# Side-chain swaps in a minibinder against a Bacillaceae tetratricopeptide repeat protein

A binder at this site had to cover exposed hydrophobic side chains while accommodating the charged, mostly acidic residues around them. The site lay on a largely helical surface of the tetratricopeptide repeat group 5 domain-containing protein from Bacillaceae, and the starting design was an 88-residue minibinder.

Target sequence, possibly one domain of the protein: MERCIIMDGLEQAIMYRKEGQLEQAKKLIMQALQEQPNDPYTLLEAGYVHDQMELAPQAINYYEQALDNGLFGDHRKDGLLCLGSSYRAVGLYEKAKETLEIGMSEFPSCNEMYIFFAMTLYNLGDYDLAMEILLSKLAETSSDGGIQKYEEAIKFYSTRLDETFN

Starting binder sequence: SRKVPARARLFPIKASSYSIFRYHRKRALRERGEESDPDQDALAAAYVLENFGDEATYYVEDNVVYFVSDSGEVYSYDEVLAMAEAAA

The two are predicted to dock like this:
Amino acid sequence: MERCIIMDGLEQAIMYRKEGQLEQAKKLIMQALQEQPNDPYTLLEAGYVHDQMELAPQAINYYEQALDNGLFGDHRKDGLLCLGSSYRAVGLYEKAKETLEIGMSEFPSCNEMYIFFAMTLYNLGDYDLAMEILLSKLAETSSDGGIQKYEEAIKFYSTRLDETFN
Amino acid sequence: SRKVPARARLFPIKASSYSIFRYHRKRALRERGEESDPDQDALAAAYVLENFGDEATYYVEDNVVYFVSDSGEVYSYDEVLAMAEAAA
């Protein structure tokens, strides 16, 4: 039975990447790119494998190409997040901020996007803005009973970190 | 009446994204040498959530926040705050 057994090179590459066989994954991904050089999903996977190999400049280049070639849905969400994270990792903080703003505009329920945005704000010196986002998201998403008990207080203080009260 | 600029990036107004609205408001005011009032921001956002529909958005232009209703009506932050205060 060939269809159910036939795994294209990209599917096998994804398996190798997830198993940590990064050189094998890269080899197959680069072969898949020779066949379909503008396929946004193959470009996204090229970004992932280079990212996992700690080759940030190459990962950025592939993520940019993937987005330029029309990633959509969850792949677009993941591409924006990963590109923003990679820009931040190499110190391109303004590009990281812009990329993550697009992500939050298009995917407002993606909590991890806000976390990476807040880390980027910290790198840009916007400390109070970073703290407000992080505290708000911590309060909204925590499953810890103690944090949940104080959700409204955390949100209240998140906008008033520099205030004192008599 | 005011129209959304063709290249504006629209952001949802939702409880889950309120902190981003706060960021954009604070950033815009800092460019003008001003500070935000978190009580005013909460009042404006609550008014938009109540009155502008479930798909209301906002954008920033020239360091001013503008809200956009589901029907496409555009109001500045100050106009919305005035509406919210009048309704209070």

All structures and effects on binding described here were computed, and none was measured in a laboratory. Each trial applied one or more swaps to the parent, meaning the best design up to that point.

## Trial 1: S16->Q, S17->D and S19->I

These serines lay in the binder's first helix. S16 made a backbone hydrogen bond to target K137, S17 grazed target Y114, and S19 rested against target I133. Against the parent, the swaps were predicted to leave a much poorer binder.

The variant could not be placed reliably on the target. Larger side chains may have crowded this end of the helix, but no individual swap could be blamed.

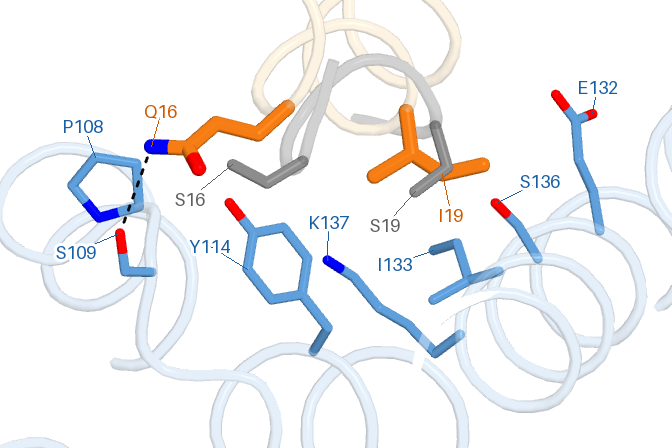
Binder swaps S19->I and S16->Q, with old side chains in gray, new ones in orange, and target residues including Y114, I133 and K137 in blue. These views use one predicted model apiece and draw its polar contacts as dashes; the text follows the consensus of the predictions, so the two can differ.

## Trial 2: F11->L

F11, in the binder loop preceding the first helix, lay against target E101 and S105. With leucine there, predicted binding deteriorated sharply relative to the parent.

No dependable binding arrangement emerged. Leucine is also hydrophobic, so the position probably needed the reach or flat face of the phenyl ring.

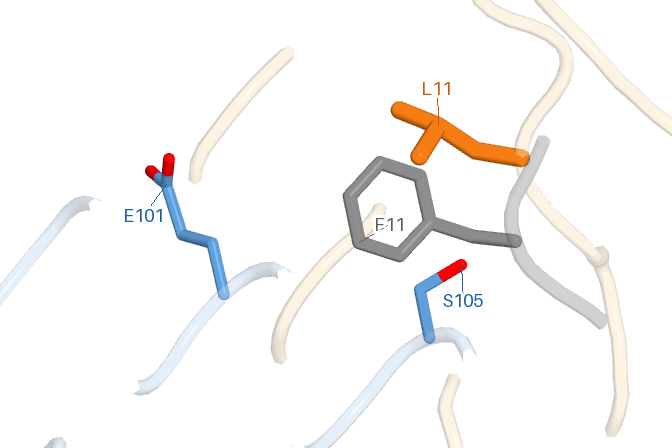
Binder swap F11->L, shown with target E101 and S105.

## Trial 3: R9->G and F11->M

In the same loop, binder R9 contacted target I102 and S105, while F11 covered target E101 and S105. Once both were swapped, binding was expected to fall far below that of the parent.

The position of the binder became uncertain. Glycine removed a side chain and methionine replaced a rigid ring with a flexible chain, either of which could have loosened the loop's hold.

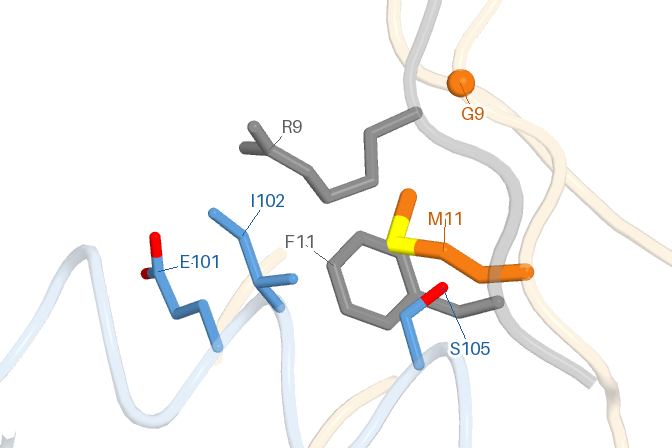
Binder swaps R9->G and F11->M, shown with target E101, I102 and S105.

## Trial 4: R9->L and K26->R

Binder R9 leaned on target I102 and S105. K26, in the first helix, formed salt bridges with target D128 and E132 and touched L129. For this pair of swaps, modelled binding was higher, and both were carried forward.

L9 kept the old contacts and added target E101, while R26 retained the lysine's partners. Binder F11 gained target M104 and binder H24 hydrogen-bonded to target E101, although binder P12 and P38 drew back from target S105 and T159, respectively. Leucine may have suited the nonpolar I102, and arginine the neighboring carboxylates, but their contributions were not separated.

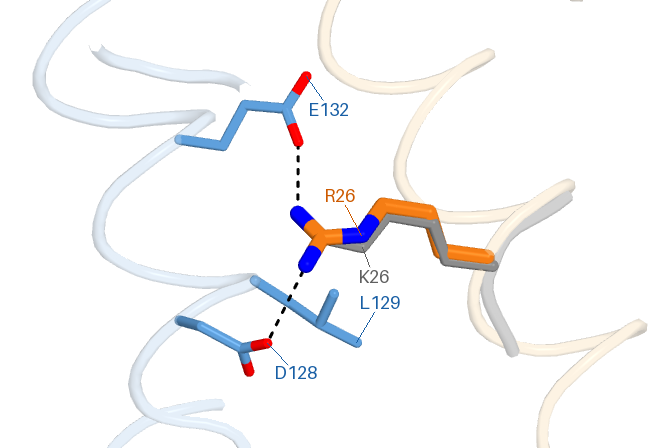
Binder swap K26->R, shown with target D128, L129 and E132.

## Trial 5: Y23->L

Y23, in the binder's first helix, sat on a hydrophobic patch formed by target F117, L121 and L129. In brief, the prediction for leucine was much worse.

The variant had no well-defined placement. A shorter, branched side chain presumably could not span the patch as tyrosine did, and it also lacked the polar tip.

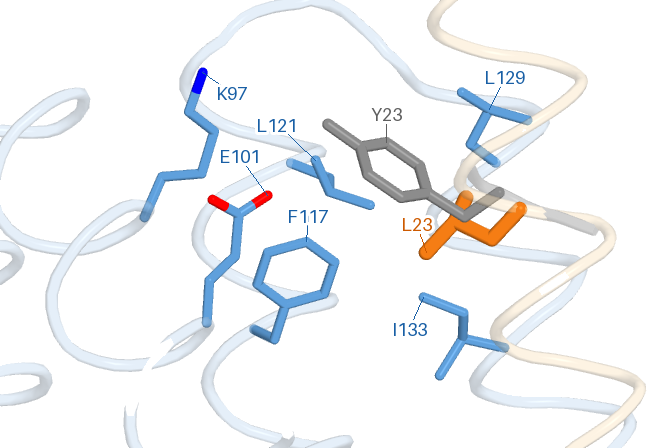
Binder swap Y23->L, shown with target residues including F117, L121 and L129.

## Trial 6: R30->Y and P38->E

Binder R30, in the first helix, formed a salt bridge with target D128 and touched L129. P38, in the second helix, only skimmed target T159 and R160. Together the swaps were predicted to make a far poorer binder than the parent.

Y30 found no lasting partner, and E38 made only marginal contact with T159. Binder S19 and I20 gained contact with target E132 and I133, respectively, but the salt bridges from binder R26 to target E132 and from binder D39 to target R160 disappeared. Lost charge pairing was a plausible cause, though this trial could not assign it to either swap.

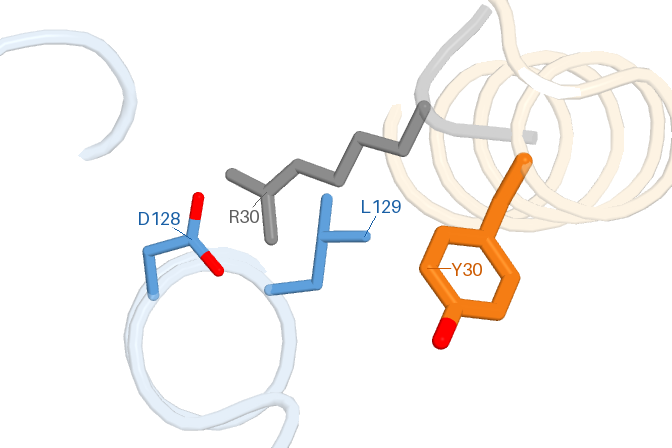
Binder swap R30->Y, shown with target D128 and L129.

## Trial 7: Y23->H

Histidine replaced the binder tyrosine that covered target F117, L121 and L129. Relative to the parent, computed binding deteriorated severely.

No trustworthy complex was obtained. Histidine is aromatic but smaller and more polar than tyrosine, and it probably matched the hydrophobic patch poorly.

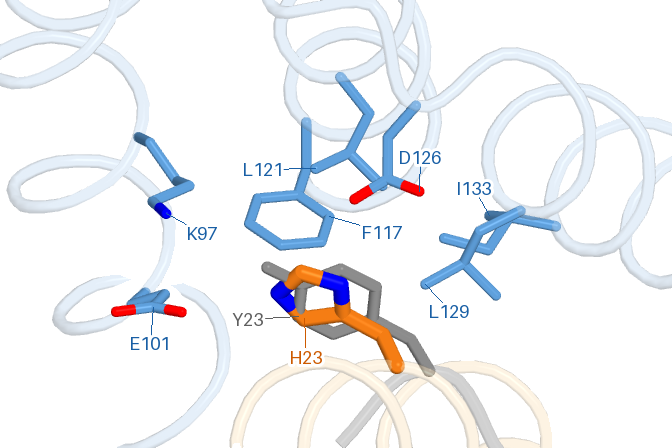
Binder swap Y23->H, shown with target residues including K97, F117, L121 and L129.

## Trial 8: P38->E

Binder P38, in light contact with target T159 and R160, was now swapped alone. With glutamate in place, binding was expected to decrease greatly relative to the parent.

E38 lay against target T159 and hydrogen-bonded to it, and binder I20 reached target I133. However, binder D39 lost its salt bridge with target R160, and binder R22 fitted less closely against target E132. Removing proline, or placing another acid beside D39, may have disturbed the second helix. Because this swap was damaging by itself, the effect of R30->Y in trial 6 remained unknown.

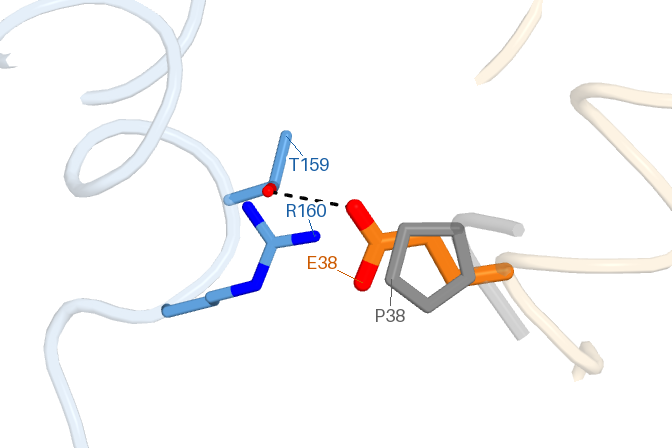
Binder swap P38->E, shown with target T159 and R160.

## Trial 9: S16->A

S16, at the start of the binder's first helix, made a backbone hydrogen bond to target K137. For alanine, predicted binding was higher, and this variant became the parent.

The backbone bond survived the loss of the hydroxyl. Elsewhere, binder Y23 gained a hydrogen bond to target K97, and binder P38 settled back against target T159. Alanine favors helices more than serine does, so it may have steadied the helix without adding bulk.

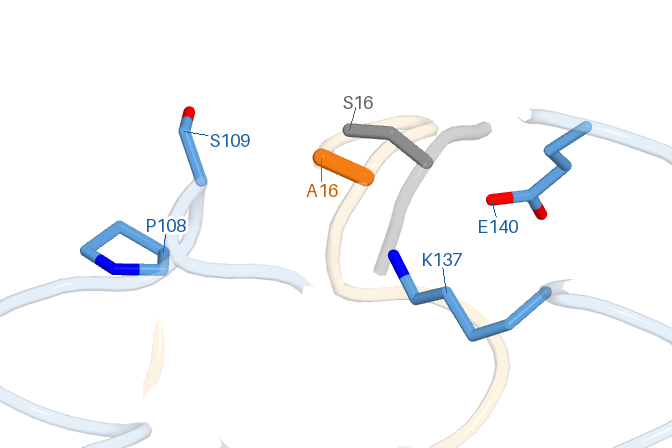
Binder swap S16->A, shown with target P108, S109, K137 and E140.

## Trial 10: A15->G

Binder A15, the loop residue just before the first helix, brushed target E140. The computed verdict on glycine was, in short, much worse.

G15 kept that faint contact, binder I20 gained target I133, and binder Y23 lost its hydrogen bond to target K97. These small changes did not explain so large a decline.

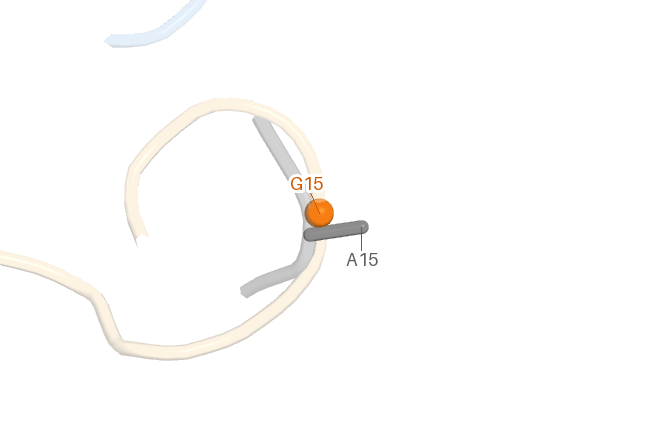
Binder swap A15->G, with no target residue near enough to be drawn.

## Trial 11: S17->I and S19->F

In the first helix, binder S17 lightly touched target P108 and Y114, and S19 lay against target I133. The two swaps were predicted to leave a much weaker binder than the parent.

The variant did not dock convincingly. As in trial 1, both serines had been enlarged, which suggested that at least one of these positions had little spare room.

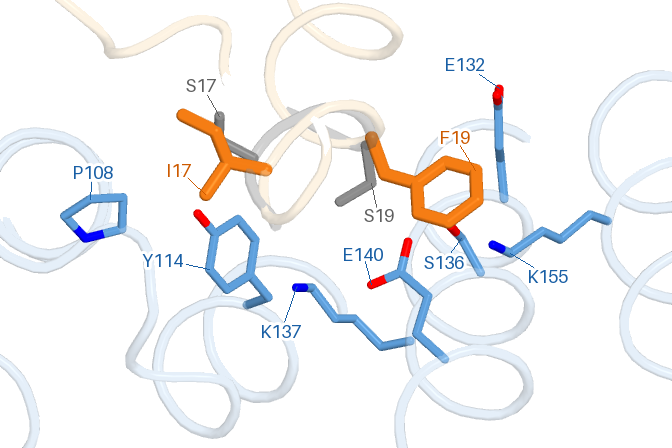
Binder swaps S19->F and S17->I laid onto the parent's pose, with target residues including P108, Y114, E132 and S136.

## Trial 12: R22->H

Binder R22, in the first helix, ran alongside target E132 and formed a salt bridge with it. With histidine, modelled binding deteriorated relative to the parent.

H22 hydrogen-bonded to target E132 and contacted both it and T159, while binder Y23 lost its hydrogen bond to target K97. A mostly neutral histidine probably offered the glutamate less than a charged arginine had.

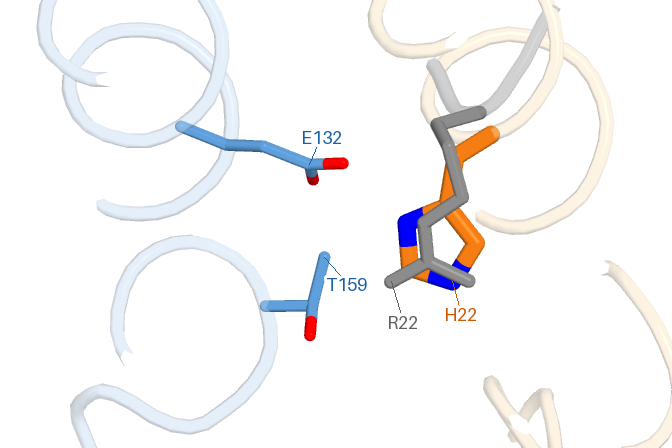
Binder swap R22->H, shown with target E132 and T159.

## Trial 13: Y23->F and R26->K

Binder Y23 hydrogen-bonded to target K97 and lay against K97, F117, L121 and L129. Binder R26 paired with target D128 and E132 and touched L129. After these conservative swaps, binding was expected to drop steeply from the parent's level.

F23 kept the hydrophobic patch but lost K97, whereas K26 kept the arginine's partners. The missing hydroxyl was one possible cause, but the return to lysine also undid part of trial 4, and the two effects could not be distinguished.

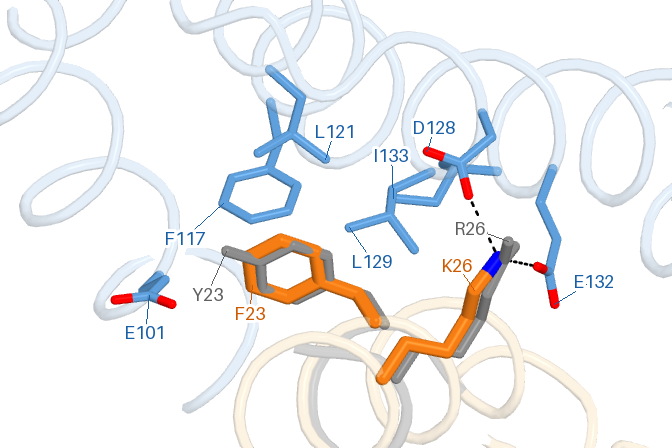
Binder swaps Y23->F and R26->K, shown with target residues including F117, L121, D128, L129 and E132.

## Trial 14: F11->N, S19->L and R26->Y

Binder F11 contacted target E101, M104 and S105, S19 touched target I133, and R26 bridged target D128 and E132 beside L129. For the triple swap, predicted binding was far lower.

No reliable bound structure remained to inspect. Losing the loop's ring, enlarging position 19 and removing a positive charge could each have contributed.

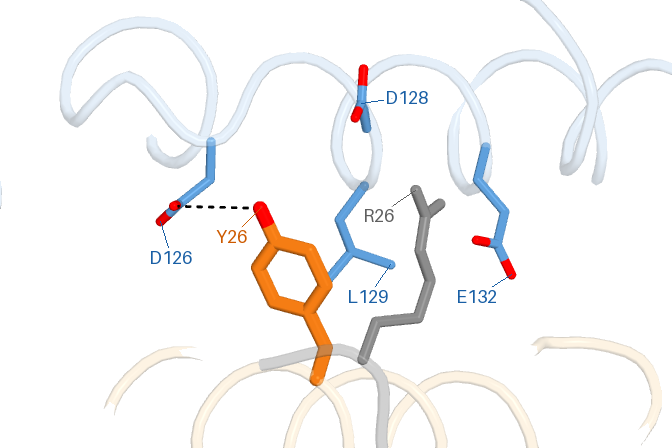
Binder swap R26->Y, shown with target D126, D128, L129 and E132.

## Trial 15: K14->G, A15->G and I20->V

In the binder loop, K14 had no consistent partner and A15 grazed target E140. I20, in the first helix, sat against target M104, Y114 and F117. In a word, the prediction was better, and all three swaps were kept.

V20 retained the isoleucine's contacts, G14 stayed free, and G15 skimmed target S136 and E140. Binder A16 now rested on target K137 and moved its backbone hydrogen bond to E140, while binder S17 hydrogen-bonded to target Y114. The hydrogen bond from binder Y23 to target K97 and the salt bridge from binder R26 to target E132 were lost, so neither appeared essential.

A more flexible loop and a smaller side chain may together have let the helix reseat, although no single swap could be credited. A15->G had been harmful alone, so its effect apparently depended on the accompanying swaps or was outweighed by them.

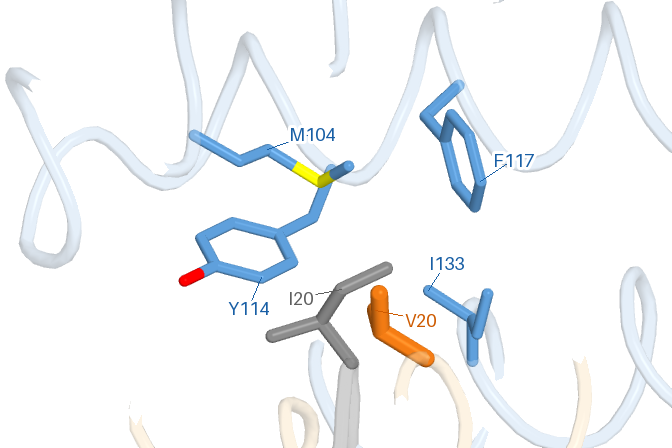
Binder swap I20->V, shown with target M104, Y114, F117 and I133.

## Trial 16: L10->Y and H24->F

Binder L10, in the loop, made a backbone hydrogen bond to target S105. H24, in the first helix, touched and hydrogen-bonded to target E101. Against the parent, the swaps were predicted to yield a far poorer binder.

The binding mode was left unresolved. Phenylalanine could not supply histidine's hydrogen bond, and tyrosine may have displaced the loop, but neither was tested alone.

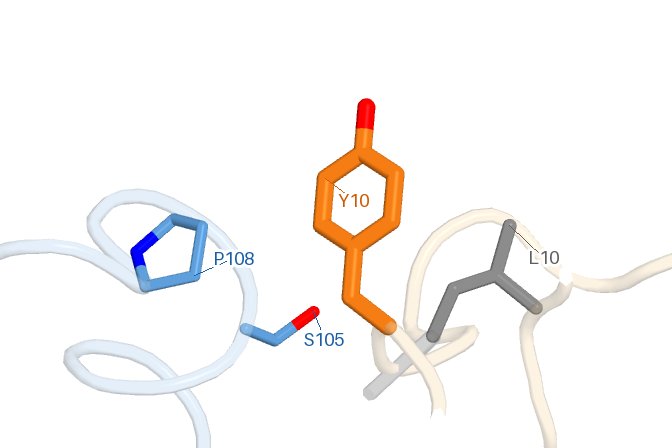
Binder swap L10->Y laid onto the parent's pose, with target S105 and P108.

## The design carrying R9->L, K14->G, A15->G, S16->A, I20->V and K26->R

The best design overall came from trial 15 and retained the swaps from trials 4 and 9. It was predicted to bind far better than the starting design, and its interface was modelled with confidence.

Final binder sequence: SRKVPARALLFPIGGASYSVFRYHRRRALRERGEESDPDQDALAAAYVLENFGDEATYYVEDNVVYFVSDSGEVYSYDEVLAMAEAAA

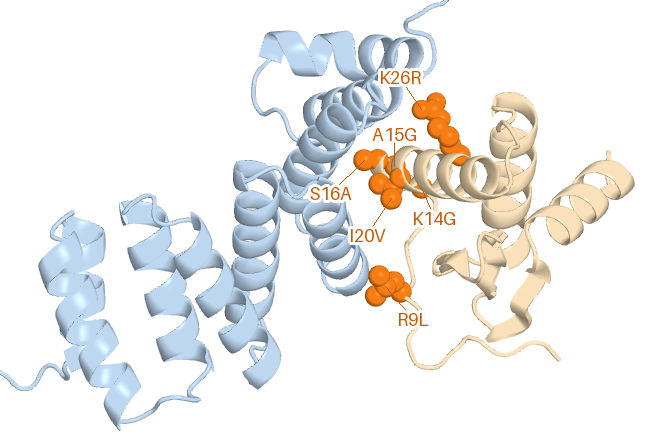
The whole final complex, with the target in pale blue, the binder in pale orange, and side chains that differ from the start as orange spheres.

## What the predictions favored at this site

The predictions favored a nonpolar core, with binder V20 against target M104, Y114 and F117, and binder Y23 across target F117, L121 and L129. Leucine and histidine were poor substitutes for that tyrosine. The loop extended the core through binder L9 on target I102 and binder F11 on target E101, M104 and S105. Every variant that removed the F11 ring fared much worse.

Around the core, the favored design met target acids with positive charges and hydrogen bond donors. Binder R22 paired with target E132, R26 with target D126 and D128, R27 with target E94, and R30 with target D126, while binder H24 hydrogen-bonded to target E101. Arginine was preferred to histidine at position 22, but the other residues in this group were never swapped alone.

Near the start of the first helix, the predictions favored small binder residues: alanine at 16, serines at 17 and 19, and glycines at 14 and 15 in combination with V20. The changes to avoid were enlarging positions 17 and 19 together, introducing G15 alone, replacing P38 with glutamate, and giving up the large aromatic side chains at 11 and 23.